The target is a bacterial transcriptional regulator of the TetR family.

Target sequence: MALRGRPRSFDRDLALEKVMEVFWAKGYEGAQLNDLTAAIGVTPPSFYAAFGTKEVAFREAVDLYVATVGSVPMRALEEAGTVRHGIRAMLAGSIDVALSTKPGGCLLILGVVNCLPENLPVREHLFQARRKTVELIAARLERGTREGELPMGTNVAQLAAFYHGILQAISFQARDGATRAELEALIEPALAVLK

Starting nanobody (numbered sequentially along the chain): QVQLVESGGGLVQAGGSLRLSCTASGRGASRYNMAWFRQAPGKERDRVSAIGPDGSYTWYHDSVKGRFTISRDNAKNTVYLQMNSLKPEDTAVYYCAATLSLLGSEPSSYDYWGQGTQVTVSS

Co-folded model of the target and the binder:
């Protein structure tokens, strides 16, 4: 027997999951209001009653992404027994994330690339999420230095920026239609930088 | 690979409580997005609750909001579903499921499944 009646036209938390998927696929400026309302099965007034604005919905979608899908590669990095294994697992996980949506890529990288002046607050929110990603990479590398896995004097900030650049490359190349094999081919060259 | 083992099911009177546990084994178990699904006889498998890897995101189906609480203890690689104020319509086989990739409400979004544990709520 199907569940009786839909909850109050929509479940806001489930709606946010669907909203996140739309923004992940189309980006902030590419997602139109009717893409969002169609995905969650509501009218424009109901959408605005639930989220206030498209900008608020996007900020919440980014936060959800970070707490769920986007956290998988970063947890793999943190939990790995060695820096090398951690970086490999992070890059592999980012490839999985980048290939799990069409047309490909990562919400944190591709959600806002260029923007109209009115959307600068949206870009800033996403930029702060990306800065946090760089900080997590740096923290893992710093631990590797303290534990003797990396030479004393290792430029942790430089390496963190480099690996974040590889995450960006994965995202853009997935958007360009790169295959899993092509993306995975980046991993060993990226690991060679460690020493 | 990740293996999931549920426990804590059983027979309980309406209004009672049960706590389900899902223990994950395998490398990196704490990285998974986890969910509880349930399947009543003759019904489809529906997502009851979900939790992100660090526990900061949780989701509940409307039919269980306020009565069920999902939590996780990553030190023990265990996800819990505390079920309070149980009703006969909560009777189902409850499944633990895990995914590394896309959070979703459909069973096809999940890569790993437990064997299920029976919950029976008598009136």
């Amino acid at each position: 027997m199907a569940l009786r009646g839909r909850p109050r036209s929509f479940d806001r938390d489930l709606a946010l999951e669907k909203v996140m998927e739309v923004f992940w696929a189309k980006g902030y400026e590419g997602a139109q209001l009717n893409d969002l309302t169609a995905a969650i099965g509501v009218t424009p007034p109901s959408f605005y009653a639930a989220f206030g604005t498209k900008e608020v919905a996007f900020r919440e979608a980014v936060d959800l992404y970070v707490a769920t899908v986007g956290s998988v590669p970063m947890r793999a990095l943190e939990e790995a027994g060695t820096v090398r294994h951690g970086i490999r697992a992070m890059l592999a996980g980012s490839i999985d994330v980048a290939l799990s949506t069409k047309p490909g890529g990562c919400l944190l990288i591709l959600g806002v690339v260029n923007c109209l002046p009115e959307n600068l607050p949206v870009r800033e929110h996403l930029f702060q999420a990306r800065r946090k990603t760089v900080e997590l990479i740096a923290a893992r590398l710093e631990r590797g230095t303290r534990e003797g896995e990396l030479p004393m004097g290792t430029n942790v900030a430089q390496l963190a920026a480099f690996y974040h650049g590889i995450l960006q490359a994965i995202s853009f190349q997935a958007r360009d239609g790169a295959t899993r094999a092509e993306l995975e081919a980046l991993i060993e060259p990226a690991l060679a930088v460690l020493k | 690979q990740v293996q999931l083992v549920e426990s804590g099911g059983g027979l309980v009177q309406a209004g009672g409580s049960l706590r389900l546990s899902c223990t994950a084994s395998g490398r990196g178990a704490s990285r998974y997005n986890m969910a509880w699904f349930r399947q009543a006889p003759g019904k489809e498998r529906d997502r009851v609750s979900a939790i992100g890897p660090d526990g900061s995101y949780t989701w509940y189906h409307d039919s269980v909001k306020g009565r069920f609480t999902i939590s996780r203890d990553n030190a023990k690689n265990t996800v819990y579903l505390q079920m309070n104020s149980l009703k006969p319509e909560d009777t189902a086989v409850y499944y633990c499921a895990a995914t590394l990739s896309l959070l979703g409400s459909e069973p096809s979004s999940y890569d790993y499944w437990g064997q299920g544990t029976q919950v029976t709520v008598s009136s």

All structures and effects described here come from a prediction model, not from measurement, and real binding may differ.

## Round 1: L100I and S109R

Together, the CDR3 mutations L100I and S109R greatly improve predicted binding, and the variant becomes the parent sequence. The starting nanobody has no reliable placement on the target, whereas now I100 rests against target D96 and R109 forms a salt bridge with target E21. Charge pairing plausibly helps anchor the loop, although neither mutation is tested alone.

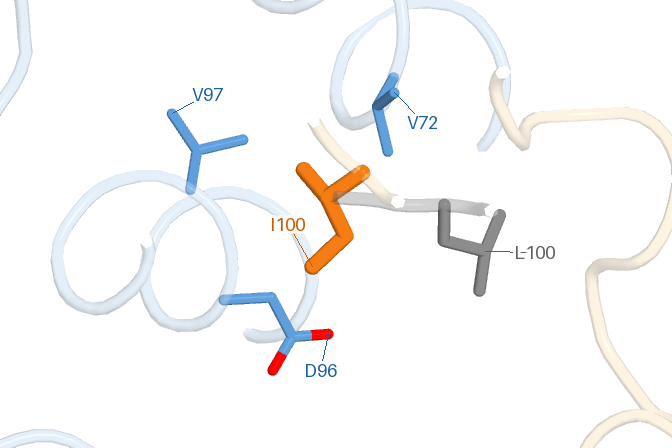
L100I near target V72, D96 and V97, with the old side chain gray, the new one orange and target residues blue. Dashes in these pictures mark polar contacts in a single prediction; only those that persist from model to model count as bonds in the text.

## Round 2: S101F and G104L

Introducing S101F and G104L into CDR3 causes a large predicted loss, so the parent sequence stays. S101 grazes target W24, V69 and S100, and G104 grazes target E17. With larger side chains, no convincing binding mode emerges, which suggests limited room beneath the loop.

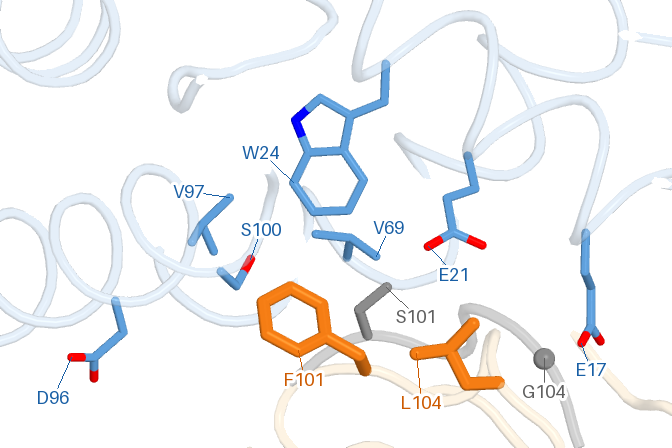
S101F and G104L with target E17, W24, V69 and S100.

## Round 3: R31S

R31S, in CDR1, comes out ahead in the prediction and is carried forward. The arginine lies against target V72 and A76, while serine only brushes these and target R75 and E79. Since contact becomes lighter, the benefit may come from removing a long, positive side chain near target R75.

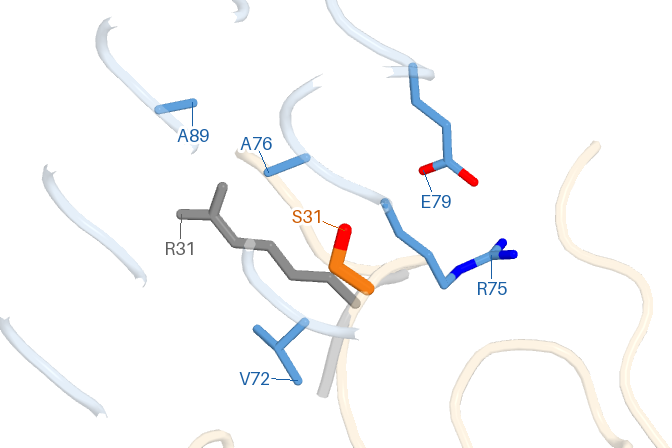
R31S beside target V72, R75, A76 and E79.

## Round 4: S31D and S101L

Combining S31D in CDR1 with S101L in CDR3 is expected to reduce affinity sharply, and both are discarded. The serines make only light contacts, and their replacements leave the nanobody without a dependable pose. Aspartate might be repelled by target E79, or leucine might crowd target W24 and V69.

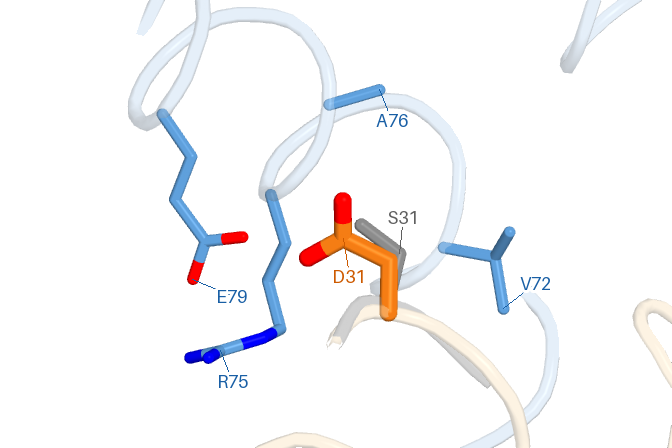
S31D, laid onto the parent's pose, near target R75 and E79.

## Round 5: S31N and L103G

With S31N and L103G, predicted binding is essentially unchanged, and the parent sequence is retained. N31 lies against target R75 and hydrogen-bonds to it. In CDR3, glycine gives up leucine's packing with target E17, M20, L64 and T68, merely skimming target E21. New contacts elsewhere, including binder L102 with target T68, may help offset that loss.

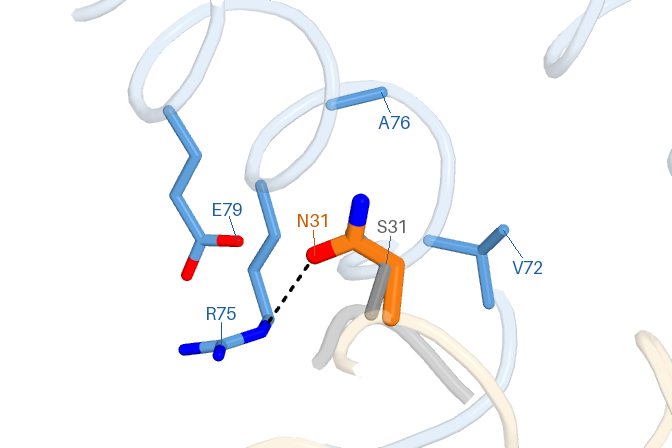
S31N with target V72, R75, A76 and E79.

## Round 6: W59S and I100M

The modelled interaction gets weaker with W59S and I100M, which are not kept. In CDR2, W59 hydrogen-bonds to target D11 and covers D11 and D13; serine retains only the D13 contact. M100 sits more loosely on target D96 than isoleucine does. New backbone hydrogen bonds from binder Y60 and D62 apparently fail to compensate.

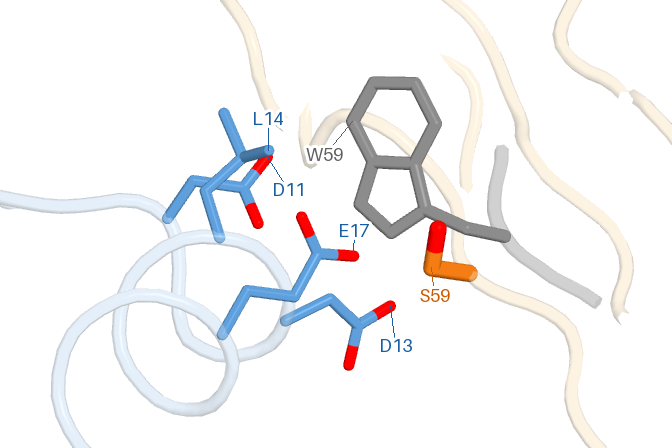
W59S near target D11, D13 and L14.

## Round 7: S30R and N33R

The CDR1 pair S30R and N33R falls far behind in the prediction and is dropped. In the parent sequence, S30 hydrogen-bonds to target E79, and N33 to the backbone of target T68. The variant cannot be placed reliably. Arginine could in principle pair with E79, but is probably too long to reproduce these close polar contacts.

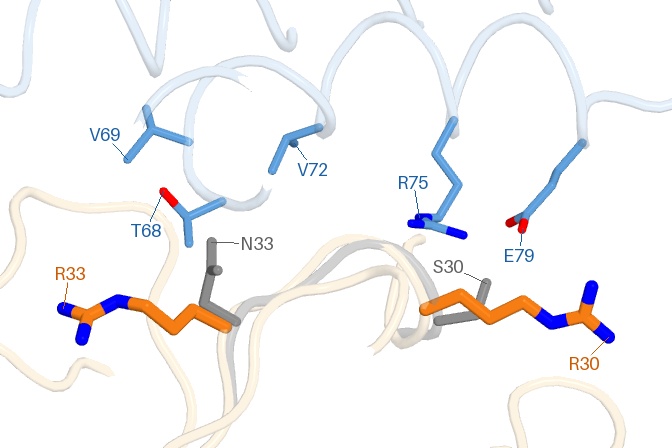
S30R and N33R with target T68, R75 and E79.

## Round 8: P53K and L102F

P53K and L102F bring a large predicted loss, leaving the parent sequence in place. P53, in CDR2, nestles against target T68 and R75, while L102 lightly meets target E21, W24 and S100. The variant's pose is uncertain. Lysine may be repelled by R75, or phenylalanine may be too bulky for its site.

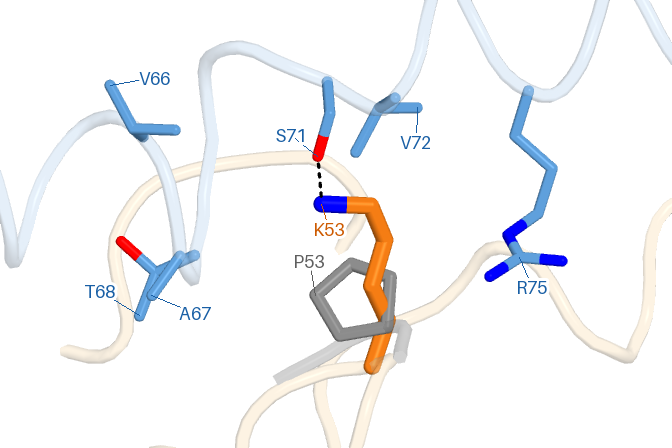
P53K near target T68, S71, V72 and R75.

## Round 9: R27H

Predicted binding is reduced by R27H, in CDR1, so arginine stays. Neither side chain touches the target consistently, and binder S101 even gains a hydrogen bond to target S100. The contacts do not explain this result.

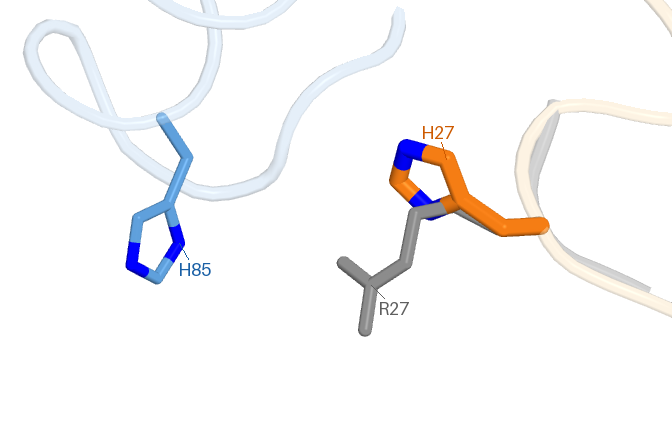
R27H with target H85.

## Round 10: S31K and Y57F

S31K with Y57F makes the modelled interaction much weaker, and neither is adopted. In CDR2, Y57 hydrogen-bonds to target E17 and lies against E17, L64 and T68. Phenylalanine, lacking the hydroxyl, keeps only L64 and T68. K31 rests on target V72 but restores a positive charge near target R75, so either mutation could be responsible.

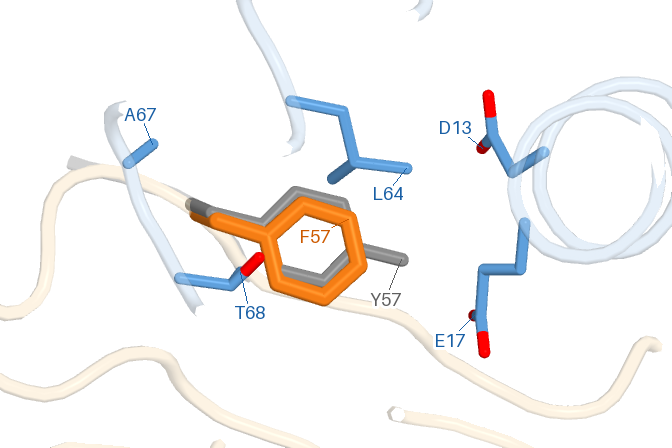
Y57F with target E17, L64 and T68.

## Round 11: Y57I

On its own, Y57I is expected to reduce affinity greatly, and it is rejected. Isoleucine offers neither a flat ring for target L64 and T68 nor a hydroxyl for target E17, and no clear pose remains. Tyrosine's combination of shape and hydrogen bonding therefore appears important.

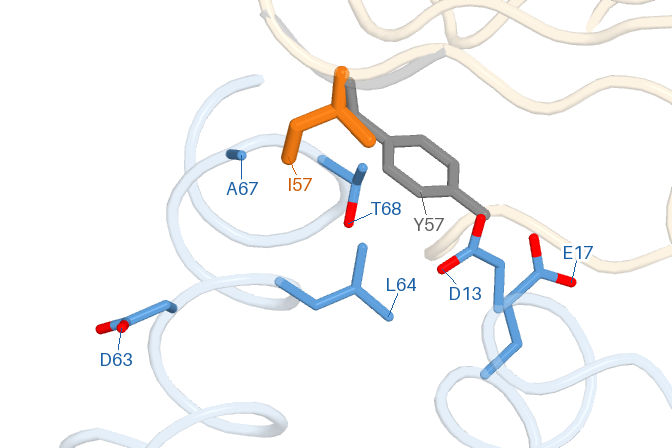
Y57I, superposed on the parent's pose, near target E17, L64 and T68.

## Round 12: G104L

G104L alone produces a large predicted loss, so glycine is retained. Leucine makes side-chain contact with target E17 and K18, but the backbone hydrogen bond from G104 to E17 disappears. Glycine probably lets the loop approach closely enough to form it. This mutation could by itself account for round 2.

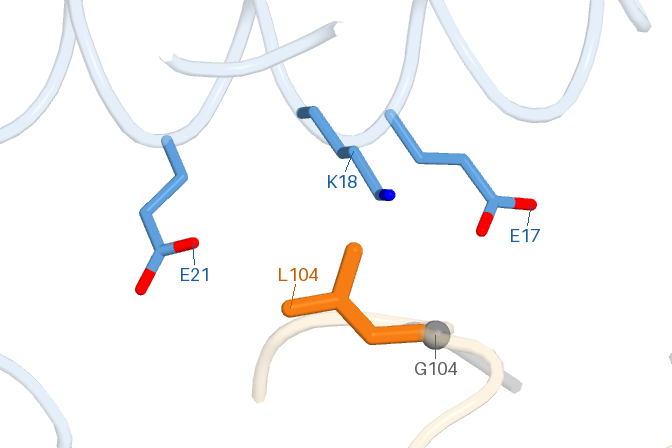
G104L beside target E17, K18 and E21.

## Round 13: Y57D and G104F

The variant carrying Y57D and G104F comes out far behind in the prediction and is set aside. Both original residues hydrogen-bond to target E17, and without them the nanobody finds no well-defined position. Aspartate would bring a like charge toward E17, while phenylalanine probably obstructs the backbone's approach.

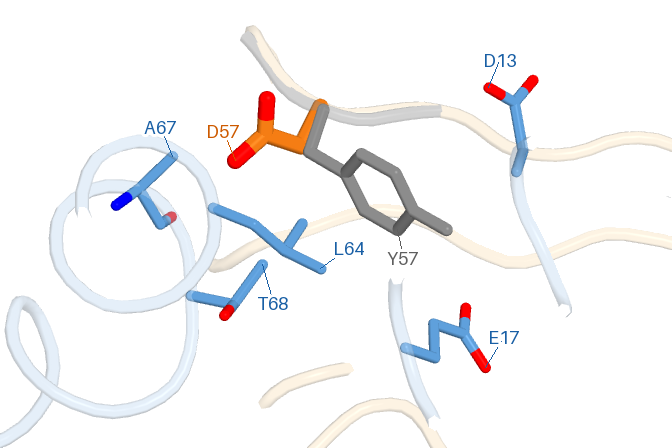
Y57D, overlaid on the parent's pose, with target D13, E17 and L64.

## Round 14: R27K and P53I

R27K and P53I weaken the modelled interaction, and the parent sequence stands. Position 27 still has no consistent partner. I53 keeps proline's contact with target R75 but trades T68 for S71 and V72. Binder N33 also loses its hydrogen bond to target T68, and L103 its packing there, suggesting that proline helps seat the neighbouring loops.

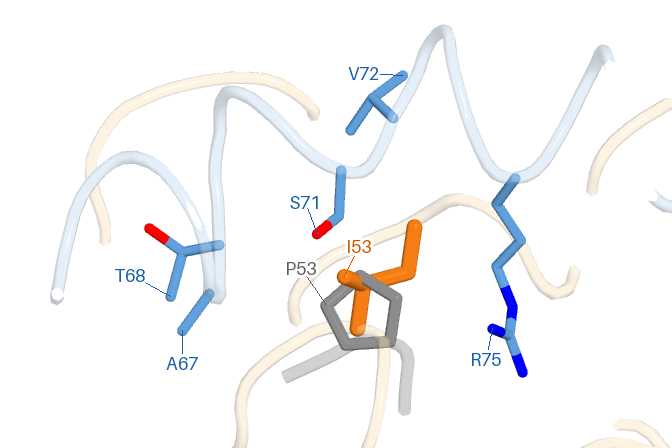
P53I with target T68, S71, V72 and R75.

## Round 15: S31L and N33L

Predicted binding is reduced with S31L and N33L, and neither is carried forward. L31 settles against target R75 and A76, and L33 against target T68 and V69. Leucine cannot supply asparagine's hydrogen bond to the T68 backbone, however, and the added packing may not repay that loss.

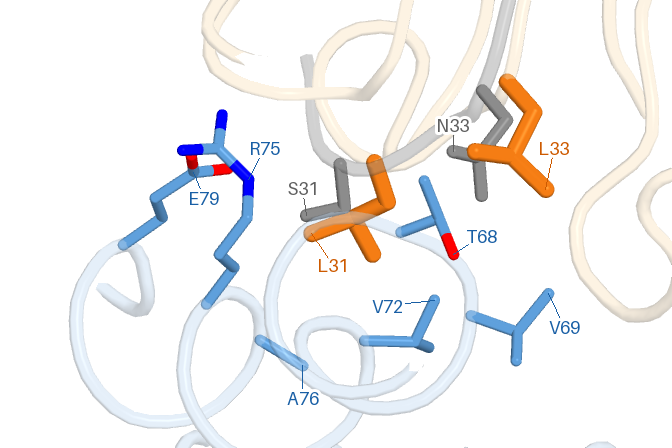
S31L and N33L near target T68, V69, R75 and A76.

## Round 16: G52D and Y57E

Two CDR2 mutations, G52D and Y57E, are expected to reduce affinity steeply and are discarded. G52 has no regular target contact, whereas Y57 engages target E17, L64 and T68. The variant lacks a credible pose, plausibly because it removes the ring and adds negative charge near target D13 and E17.

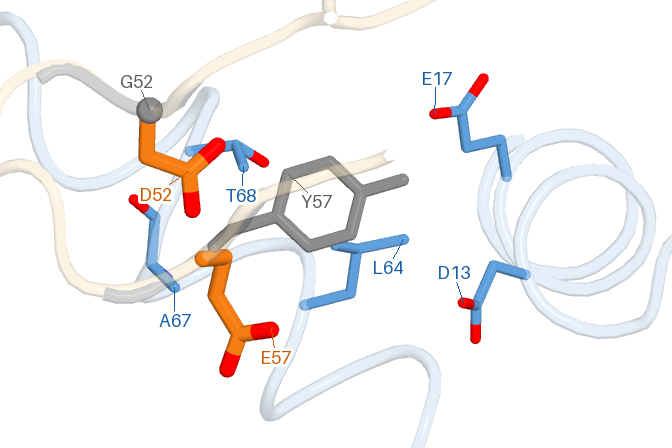
G52D and Y57E, placed on the parent's pose, near target D13, E17 and T68.

## Round 17: P53L and S101K

A large predicted loss follows P53L and S101K, so the parent sequence is kept. Like isoleucine, L53 shifts from target T68 toward S71 and V72, and binder L103 again loses T68. K101 leans on target S100 without forming a salt bridge to target D96. Either disturbed loop seating or bulk at 101 may contribute.

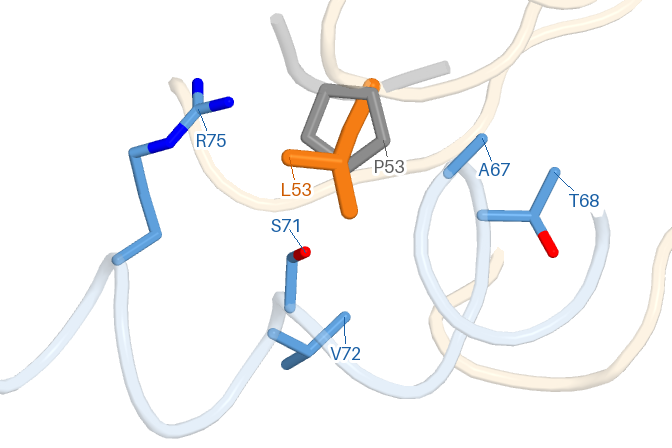
P53L with target T68, S71, V72 and R75.

## Round 18: S101G and L103I

S101G and L103I together improve predicted binding, and this variant becomes the parent sequence. G101 only skims target V69 and S100, while I103 keeps leucine's packing with target E17, M20 and T68 but not L64. Neither adds a contact, so an easier fit of CDR3 is a possible explanation, with the individual contributions unresolved.

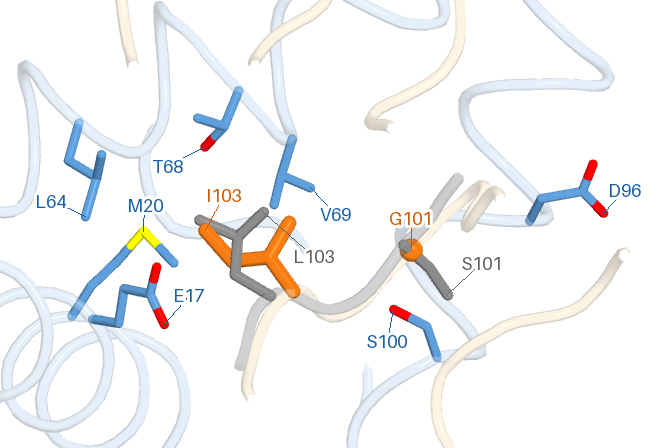
S101G and L103I with target E17, M20, T68, V69 and S100.

## The resulting design

The best design carries R31S, L100I, S101G, L103I and S109R. It comes out far ahead of the starting nanobody in the prediction, with a confidently modelled interface.

Final sequence: QVQLVESGGGLVQAGGSLRLSCTASGRGASSYNMAWFRQAPGKERDRVSAIGPDGSYTWYHDSVKGRFTISRDNAKNTVYLQMNSLKPEDTAVYYCAATIGLIGSEPSRYDYWGQGTQVTVSS

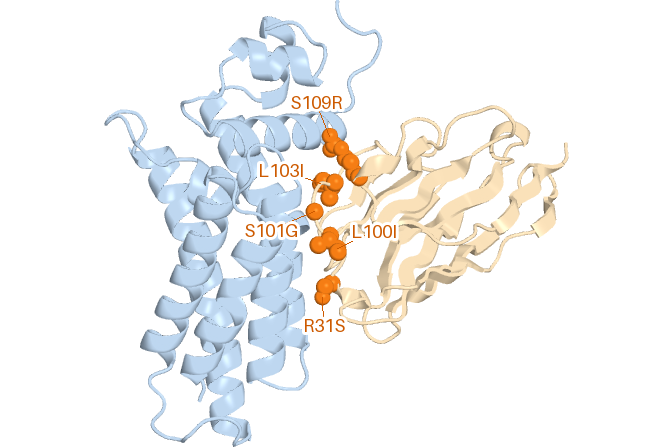
The final complex, with the target pale blue, the nanobody pale orange and side chains differing from the start as orange spheres.

## What the predictions favor

The predictions favor precise polar contacts with the target's acidic residues. Target E17 takes a hydrogen bond from binder Y57 and a salt bridge from framework R47, while target E21 pairs with binder R109. Binder W59 hydrogen-bonds to target D11 and covers D13 and L14. In CDR1, the short polar side chains of S30 and N33 suit target E79 and the T68 backbone.

Packing comes from binder Y32 on target V72, P53 on target T68 and R75, and aliphatic CDR3 residues: I100 on target D96, L102 on target E21, W24 and S100, and I103 on target E17, M20 and T68. Small residues appear best at binder positions 31 and 101, and glycine at 104.

The changes to avoid most clearly are loss of the tyrosine at 57 and added bulk at 104. Paired mutations also argue, less directly, against replacing P53 or N33, enlarging position 101, or placing like charges near target E17 and R75. R27 is worth retaining despite lacking a steady contact, and framework D62, close to target D11, remains a possible source of repulsion.